The binder covers a mixed surface on a chromo domain-containing protein from Fusarium: an acidic stretch, a hydrophobic loop with accessible backbone groups, and a neighboring phenylalanine and pair of tyrosines.

Target sequence: MSTQASELFLLSLLPTPEQEFSDDYDDLIFVGAYDIQIESHVRNTKTCDVSFRIKFKFSPADAWCRGWAEEIDLQKYYQDIVLNYWRGIGGRCKATRFKTYKVLRILAEEKNRYRVQWVGYDEEDTSWETKKKAMDICPKAVLAWKTRLVG

The starting design, a 64-residue minibinder with two helices: SEDRELLRFRDLIIPLLERKLEKAEERVRRDGTPRSRRKAARLRKQLEAAERNYASLAEAVARR

Computed backbone of the complex, before any changes:
């Protein structure tokens, strides 16, 4: 079982679930799809994160592709699909029993506060959080907010 | 709604894919590996699909 470089190259051309977890996982392979459906979810109660098993196609005539998407990523670009999934299974709180919430994005700013949208919830379930807390729990969202006007 | 979906493609999806494709094409010019070429090809396919889906949605909205 020495080198198998040519066979490994050929296998690298085939889509697999594990390959979809690797380098390309954070490349958002589903973005641009005509249709995306969530088939199931897996929760991690230690990190309070959700991964979705999805199928997607880029046109009506295409075959379905399958892969994994993190909830936060899927929500950023296809929010209604995420919200409808949770609604259809009786609500995110009951399904996950998470004790903490993750920041999706910041929507507005006051002198000492940000209006925060939470992963798994819509814009009606936002809350005003102190800037100190927002920076403590999600510095990436604060950075994204501060740089939103550069361009 | 169709209007919300149209804005999502125009303002979020297409701009994201354009930025990622530009970076991927730079990487291909720099190193040209099979991996970098596959990523650029995938992103181009995604962008083309997003543009087709946006155009179809825009046509549907205009017919209302």
């Amino acid at each position: 079982m020495s080198t198998q470089a040519s066979e490994l190259f050929l296998l690298s051309l085939l889509p697999t679930p594990e390959q979809e977890f690797s380098d390309d996982y954070d490349d958002l392979i589903f973005v641009g799809a005509y249709d995306i459906q969530i088939e199931s979810h897996v929760r991690n109660t230690k990190t309070c994160d959700v991964s979705f098993r999805i199928k997607f196609k880029f046109s009506p005539a295409d075959a379905w592709c399958r892969g994994w998407a993190e909830e936060i990523d899927l929500q950023k670009y296809y929010q209604d699909i995420v919200l409808n999934y949770w609604r259809g299974i009786g609500g995110r709180c009951k399904a996950t029993r998470f004790k903490t919430y993750k920041v999706l994005r910041i929507l507005a700013e006051e002198k000492n506060r940000y209006r925060v949208q939470w992963v798994g919830y819509d814009e009606e379930d936002t809350s005003w959080e102190t800037k100190k807390k927002a920076m403590d729990i999600c510095p990436k969202a604060v950075l994204a907010w501060k740089t939103r006007l550069v361009g | 709604s169709e209007d919300r979906e149209l804005l999502r493609f125009r303002d979020l999806i297409i701009p994201l894919l354009e930025r990622k494709l530009e970076k991927a094409e730079e990487r291909v010019r720099r190193d040209g590996t099979p991996r970098s070429r596959r990523k650029a090809a995938r992103l181009r396919k995604q962008l083309e699909a997003a543009e087709r889906n946006y155009a179809s949605l825009a046509e549907a909205v205009a017919r209302r």

At the outset, helix 1 lay across target V31, Y77 and Y78, while helix 2 ran from target D23 and D27 toward F58 and Y34. All structures and binding outcomes here were computed, and none was tested experimentally. Each round mutated the parent, meaning the best design up to that point.

## Round 1: R42→I

With R42→I in helix 2, predicted affinity was far lower than the parent's. The arginine had formed a salt bridge with target D27, whereas isoleucine found no lasting partner. Binder L12 picked up target Y77, but that was apparently little compensation for removing a long, positive side chain from beside the acidic stretch. The starting design remained the parent.

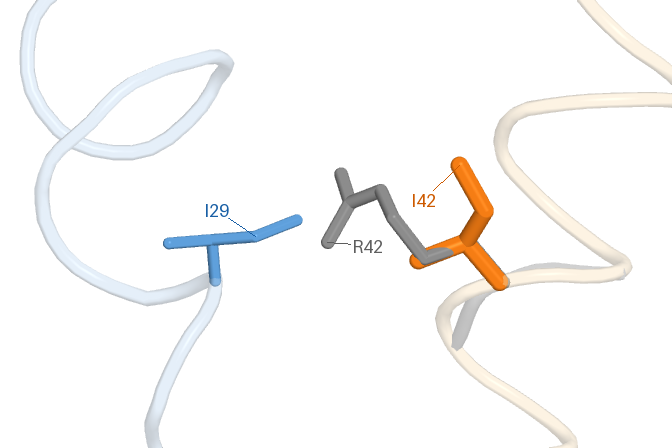
R42→I near target I29, with the old side chain in gray, the new one in orange and the target in blue. These views use one predicted model apiece and draw its polar contacts as dashes; some don't hold up in repeat predictions, and the text doesn't count them.

## Round 2: K45→F

With K45→F in helix 2, the target was expected to be held more tightly. Lysine had made no stable contact, but phenylalanine settled against target F9, L10, L13 and F58. Covering these nonpolar side chains with a ring probably explained the gain. Binder R35 also gained a hydrogen bond to target S22 and binder R42 reached target L13, while binder I13 left target Y77. This design became the parent.

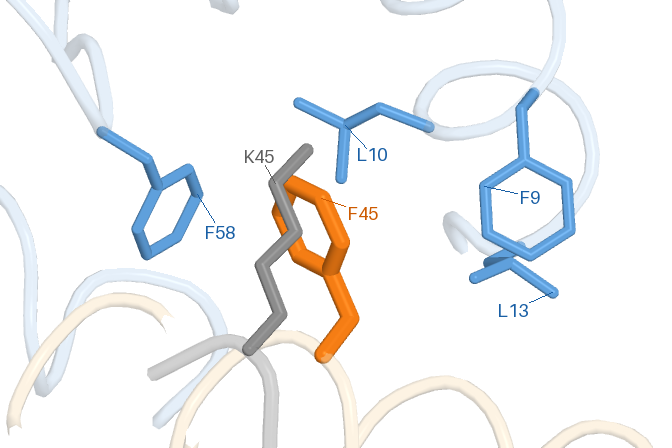
K45→F with target F9, L10, L13 and F58.

## Round 3: R42→N

The predicted consequence of R42→N for complex formation was a loss. In this parent the arginine lay against target L13 and I29. Asparagine instead touched target F9 and hydrogen-bonded to target S12, while binder F45 lost target L10 and binder Q46 lost target I29. Since a nonpolar and a polar replacement had both fallen short, arginine's reach, its charge or both seemed to matter. R42 was retained.

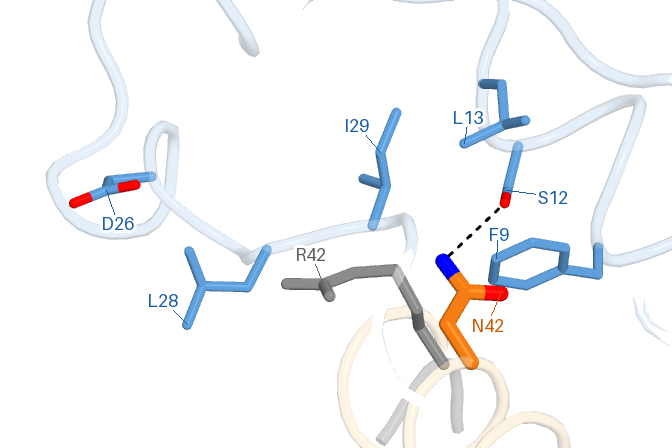
R42→N among target F9, S12, L13, D26, L28 and I29.

## Round 4: L12→A and L16→Y

Given L12→A and L16→Y in helix 1, modeled binding rose. Binder L12 had only grazed target K76 and Y77, and the smaller alanine fitted against Y77. Binder Y16 kept leucine's contacts with target V31 and Y77, and added both packing against target L28 and a hydrogen bond to its backbone.

The pose shifted. Binder K39 and R42 formed salt bridges with target D27 and binder I13 regained target Y77, while binder R8 left target Y78 and binder F45 left target L10. A small residue one turn from a large aromatic may have seated the helix better, though neither mutation was tested alone. Both were carried forward.

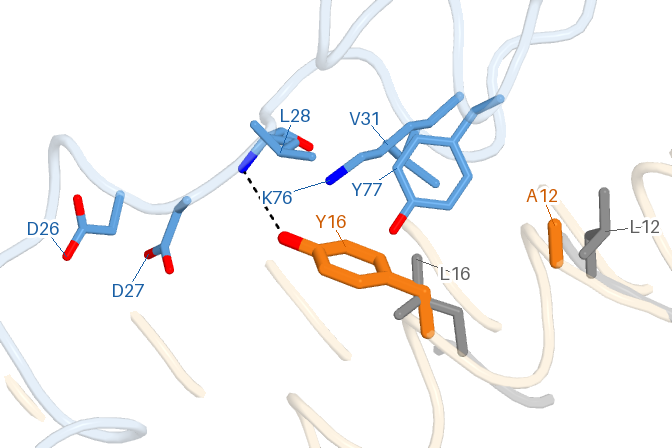
L12→A and L16→Y with target D26, D27, L28, V31, K76 and Y77.

## Round 5: A24→W and N53→M

A24→W in helix 1 and N53→M in helix 2 left predicted affinity much lower. Tryptophan hydrogen-bonded to target D27, where alanine had had no partner. Methionine still lay against target Y34 but could not reproduce asparagine's hydrogen bonds to the backbone of target G32 and F58, and binder F9 also came away from G32. Those losses were the likelier cause, although the pair was not separated. The parent was kept.

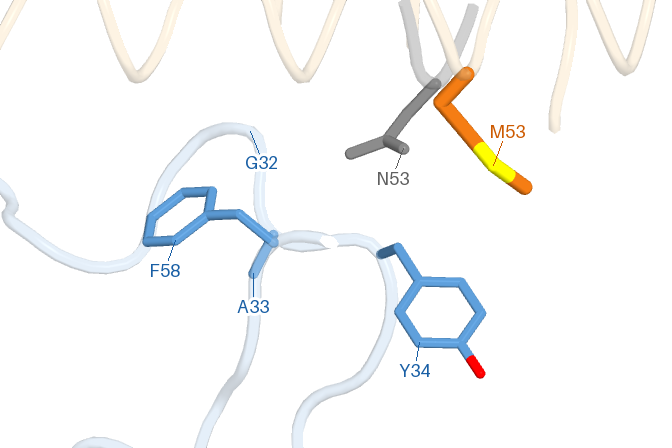
N53→M with target G32, A33, Y34 and F58.

## Round 6: R8→H and K23→I

The binder with R8→H and K23→I, both in helix 1, was predicted to bind less avidly than the parent. Binder R8 had formed a salt bridge with target D80, whereas the shorter, mostly neutral histidine only brushed target K76 and Y77. Binder position 23 had no steady contact in either form, which pointed tentatively to the lost bridge. A new one between binder K39 and target D24 did not rescue the pair, which was discarded.

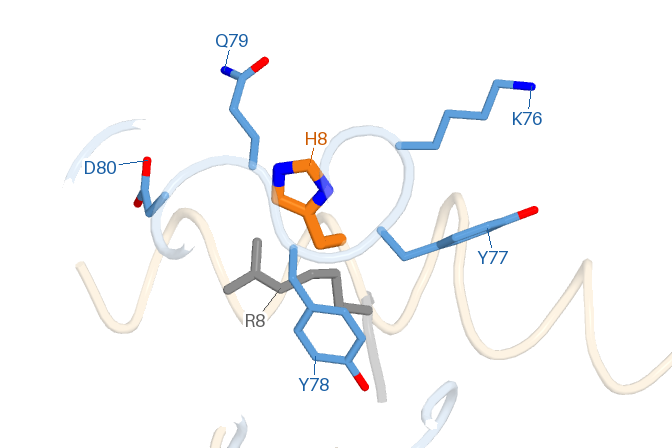
R8→H beside target K76 through D80.

## Round 7: K39→M

The computed affinity of the K39→M variant was about the same as the parent's. This helix 2 lysine had formed a salt bridge with target D27, which methionine hardly reached. New contacts, from the binder S1 backbone to target D80 and from binder R35 to target Y25, may have compensated, or the bridge may have been worth little. The mutation was not adopted.

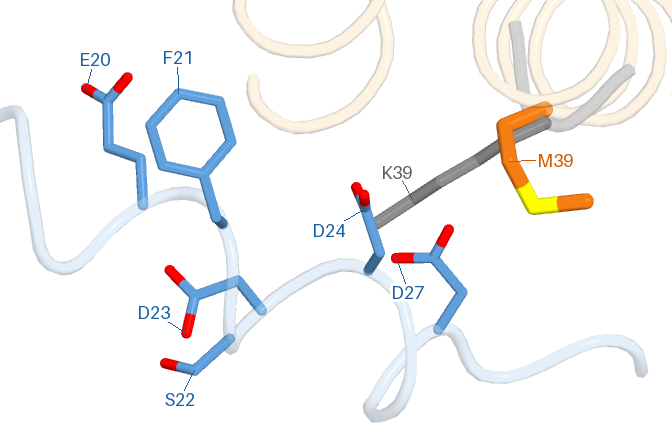
K39→M with target E20 through D24 and D27.

## Round 8: A24→F

With A24→F, the target was expected to be held about equally tightly. Neither alanine nor phenylalanine at this helix 1 position made a lasting contact, so the added ring presumably buried no useful surface. The parent stayed.

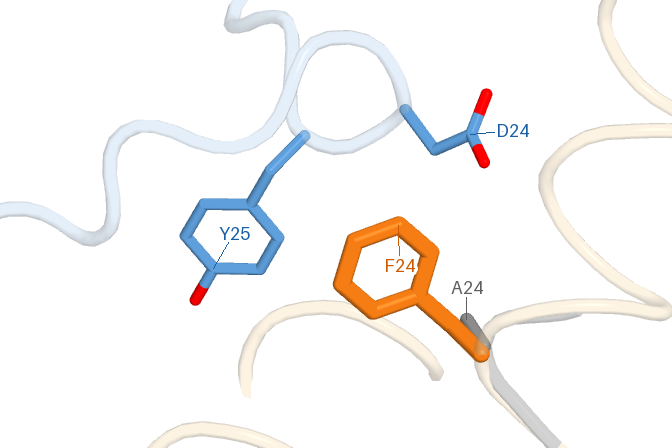
A24→F with target D24 and Y25.

## Round 9: F45→A and N53→I

For F45→A with N53→I, the modeled result was a large loss of binding. Alanine gave up the ring's contact with target F58. Isoleucine, like methionine earlier, kept target Y34 but had no amide to bond with the backbone of target G32 and F58. Binder F9 also lost target G32, and binder Q46 lost target I29. Helix 2 seemed to have loosened at two points, with the share of each unknown, and both mutations were dropped.

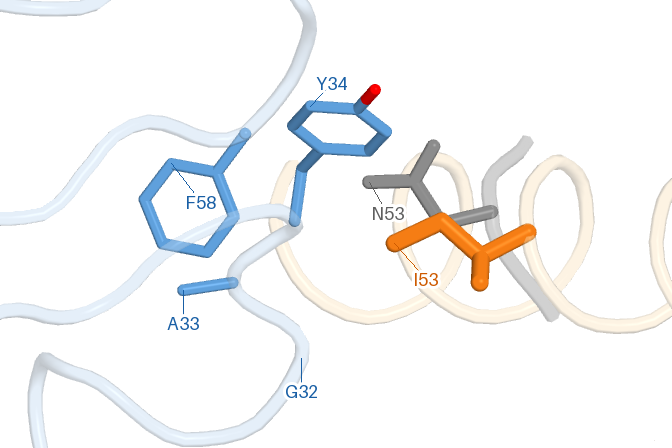
N53→I with target G32, A33, Y34 and F58.

## Round 10: K23→E

Given K23→E, predicted binding stayed roughly level. Reversing a charge could have mattered against so acidic a target, but neither side chain engaged it. New contacts elsewhere, binder K20 with target D26 and binder F45 with target L10, brought no evident benefit. The parent was unchanged.

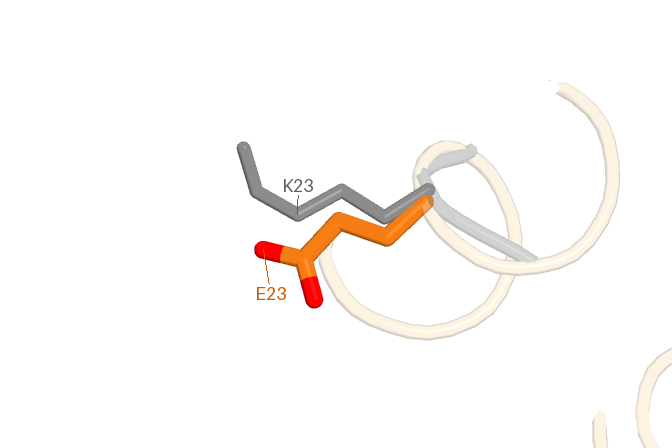
K23→E, with no target residue close enough to be drawn.

## Round 11: F9→Y and Y16→W

F9→Y and Y16→W in helix 1 left computed affinity lower. Binder position 9 traded packing against target G32 for a hydrogen bond to the backbone of target A33. Tryptophan covered target D27, L28, V31 and Y77 and hydrogen-bonded to Y77, but lacked tyrosine's bond to the L28 backbone. Either exchange could have spoiled the fit along the loop, despite the added contacts. Neither was kept.

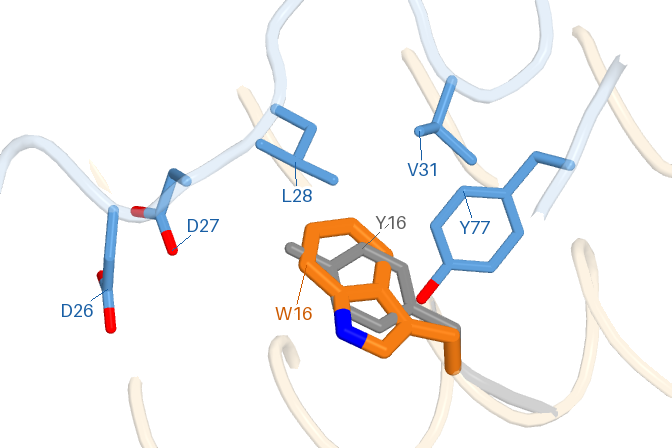
Y16→W with target D26, D27, L28, V31 and Y77.

## Round 12: F9→Y and A49→V

The binder with F9→Y and A49→V was expected to bind far less avidly than the parent. Tyrosine again lost target G32, this time only skimming A33. Valine in helix 2 touched target F58 as alanine had, but binder Q46 lost target I29 and binder N53 lost its bond to the target F58 backbone. The branched side chain may have propped the helix away from the target, though tyrosine could have contributed too. The pair was rejected.

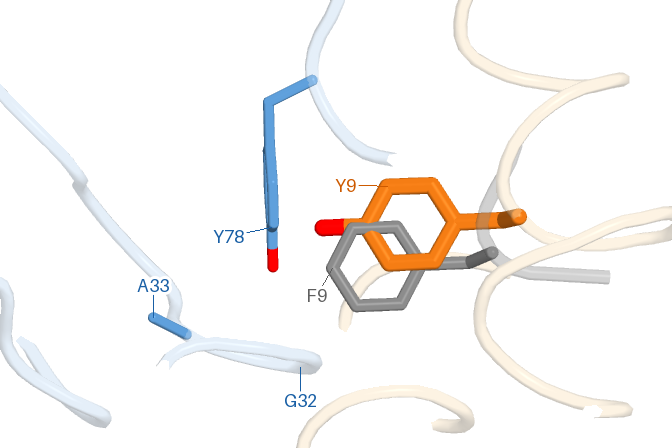
F9→Y with target G32, A33 and Y78.

## Round 13: K23→R and R27→L

With K23→R and R27→L, predicted affinity was about that of the parent. Neither of these helix 1 positions held a steady contact before or after, consistent with their tolerating both a conservative swap and the loss of a charge. The parent was retained.

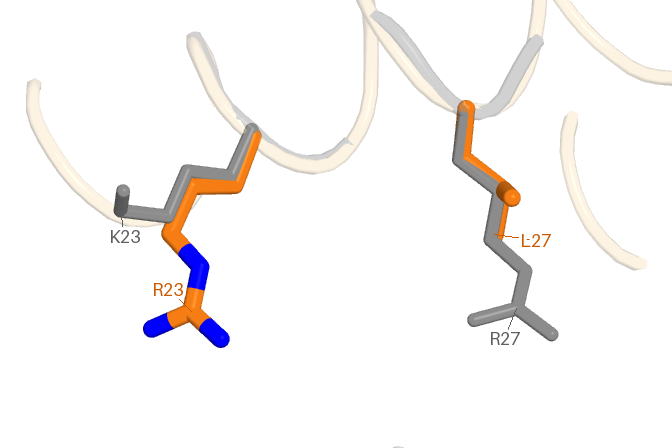
K23→R and R27→L, with no target residue near enough to show.

## Round 14: F45→A and A49→V

With F45→A and A49→V, the target was expected to be held more weakly. Binder A45 touched target F9 and L10 but no longer F58. Binder V49 stayed against target F58, while binder Q46 lost its packing on both target I29 and F58. Moving bulk one turn along helix 2 apparently made a poorer match for this patch, even with new salt bridges from binder K20 and K39. Neither mutation went forward.

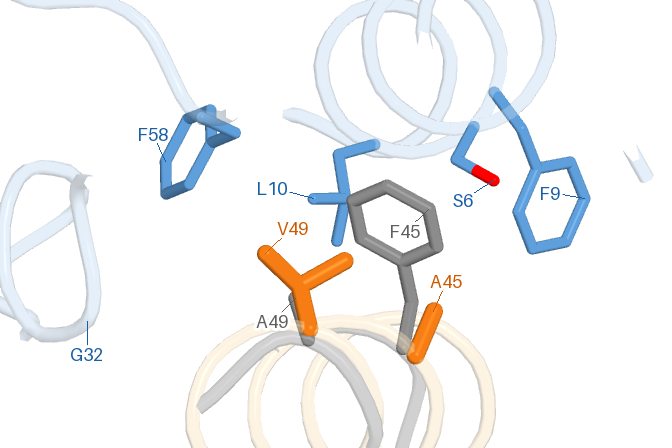
F45→A and A49→V with target S6, F9, L10, G32 and F58.

## Round 15: K20→M and R27→E

K20→M with R27→E, both in helix 1, made no appreciable difference to modeled complex formation. Methionine rested against target D27, which lysine had only grazed, and binder position 27 remained out of contact. Binder K39 moved its salt bridge from target D27 to D26, suggesting that the acidic stretch offered interchangeable partners. The parent stood.

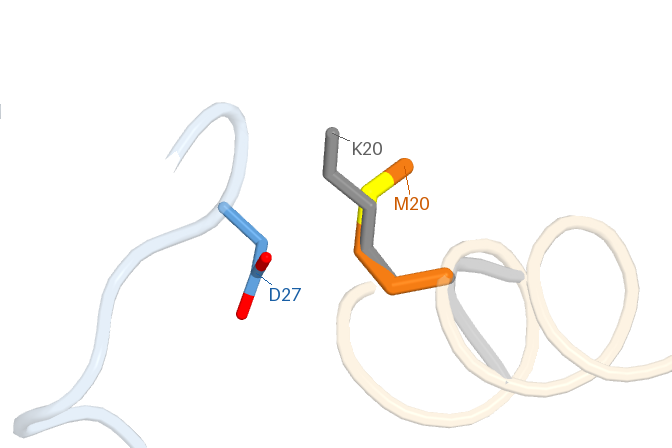
K20→M beside target D27.

## Round 16: Y16→N and R35→K

Given Y16→N and R35→K, predicted binding dropped. Asparagine touched and hydrogen-bonded to target Y77 but no longer reached target L28 or V31. In helix 2, lysine lost arginine's salt bridge with target D24 and stayed only loosely near it and target Q19. Both replacements were shorter and both shed contacts, so either could have been responsible. They were discarded.

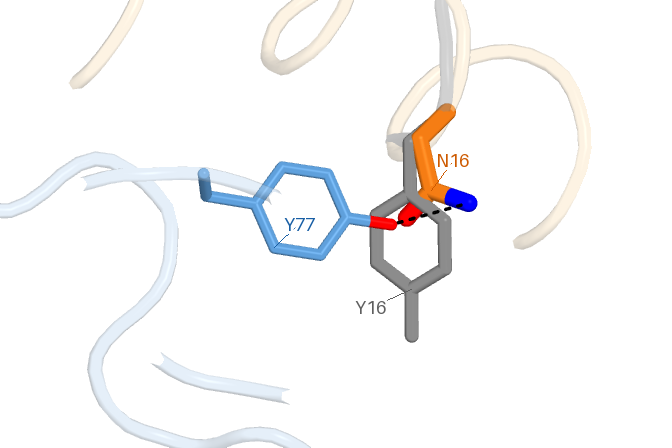
Y16→N beside target Y77.

## Round 17: F9→Y and N53→I

F9→Y and N53→I left modeled affinity lower. Tyrosine exchanged packing on target G32 for glancing contact with target A33 and Y78, and isoleucine again kept target Y34 without the backbone hydrogen bonds. Binder E5 also came close to the like-charged target D80, while binder K20 and K39 gained salt bridges. A weaker hold around target G32 was a plausible cause, though not assignable to one mutation. The parent remained.

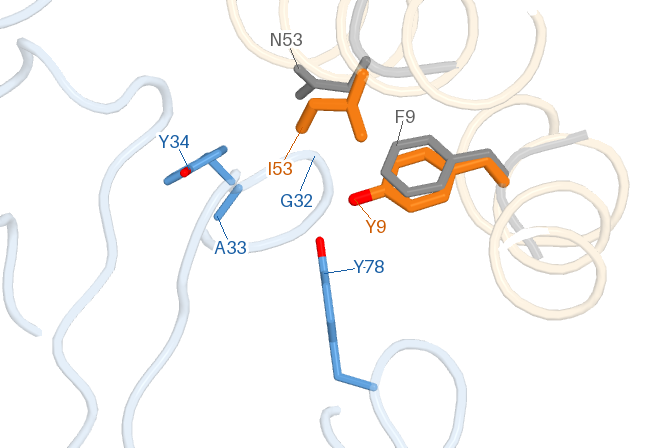
F9→Y and N53→I with target G32, A33, Y34 and Y78.

## Round 18: E5→Q and R8→Q

The binder with E5→Q and R8→Q, early in helix 1, was predicted to bind more avidly than the parent. Binder E5 had scarcely touched target Y34, whereas Q5 hydrogen-bonded to the backbone of target Y77 and lay against Y78. Binder Q8 gave up the salt bridge with target D80, but bonded to the backbone of target Q75, K76 and Q79 and rested on Y77.

Nearby, the binder S1 backbone bonded to target D80, and binder R4 met target Q79 and formed a salt bridge with target E123. Neutral amides, which both donate and accept hydrogen bonds, seemed well suited to this exposed backbone. The two mutations were adopted together, their separate contributions unknown.

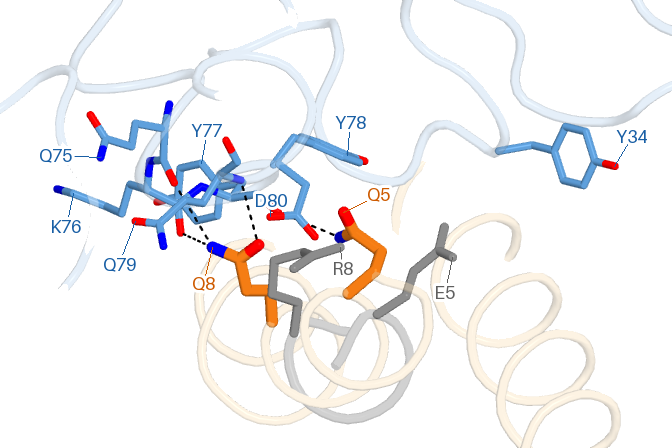
E5→Q and R8→Q with target Y34 and Q75 through D80.

## The resulting design and what the predictions favor

The best design came from round 18 and carried E5→Q, R8→Q, L12→A, L16→Y and K45→F. It was predicted to bind far better than the starting design, with a confidently modeled interface.

Final sequence: SEDRQLLQFRDAIIPYLERKLEKAEERVRRDGTPRSRRKAARLRFQLEAAERNYASLAEAVARR

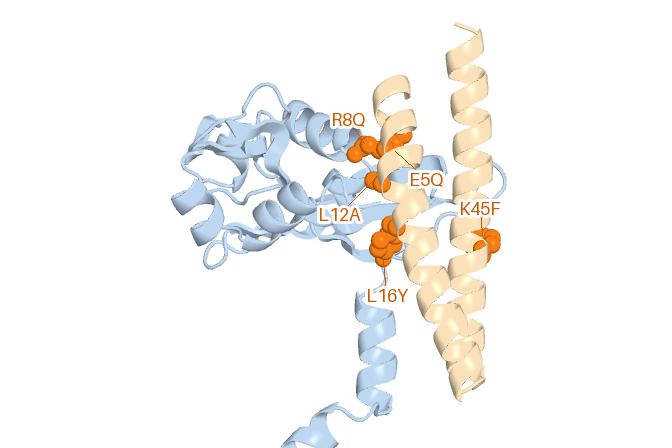
The final complex, with the target in pale blue, the binder in pale orange and the side chains that differ from the start as orange spheres.

On binder helix 1, the predictions favored glutamines at 5 and 8 for the backbone around target Y77, and a small residue at 12 paired with tyrosine at 16, which spanned target L28, V31 and Y77. Binder F9 covered target G32, and binder I13 and L17, never varied, supplied nonpolar contact with target V31.

On helix 2, they favored arginine at 42 beside the acidic stretch, phenylalanine at 45 and alanine at 49 against target F58, and asparagine at 53 for the backbone of target G32 and F58. Binder Q46, also never varied, bonded to the backbone of the hydrophobic loop. Binder positions 20, 23, 24, 27 and 39 each tolerated at least one replacement, and extra salt bridges were a poor guide to improvement.

The predictions argued most directly against shortening binder R42. On the evidence of paired mutations only, they also disfavored histidine at binder position 8, tyrosine at 9, tryptophan or asparagine at 16, alanine at 45, valine at 49 and a nonpolar residue at 53. Overall, they favored closely fitted rings on the target's hydrophobic patches and amides along its exposed backbone.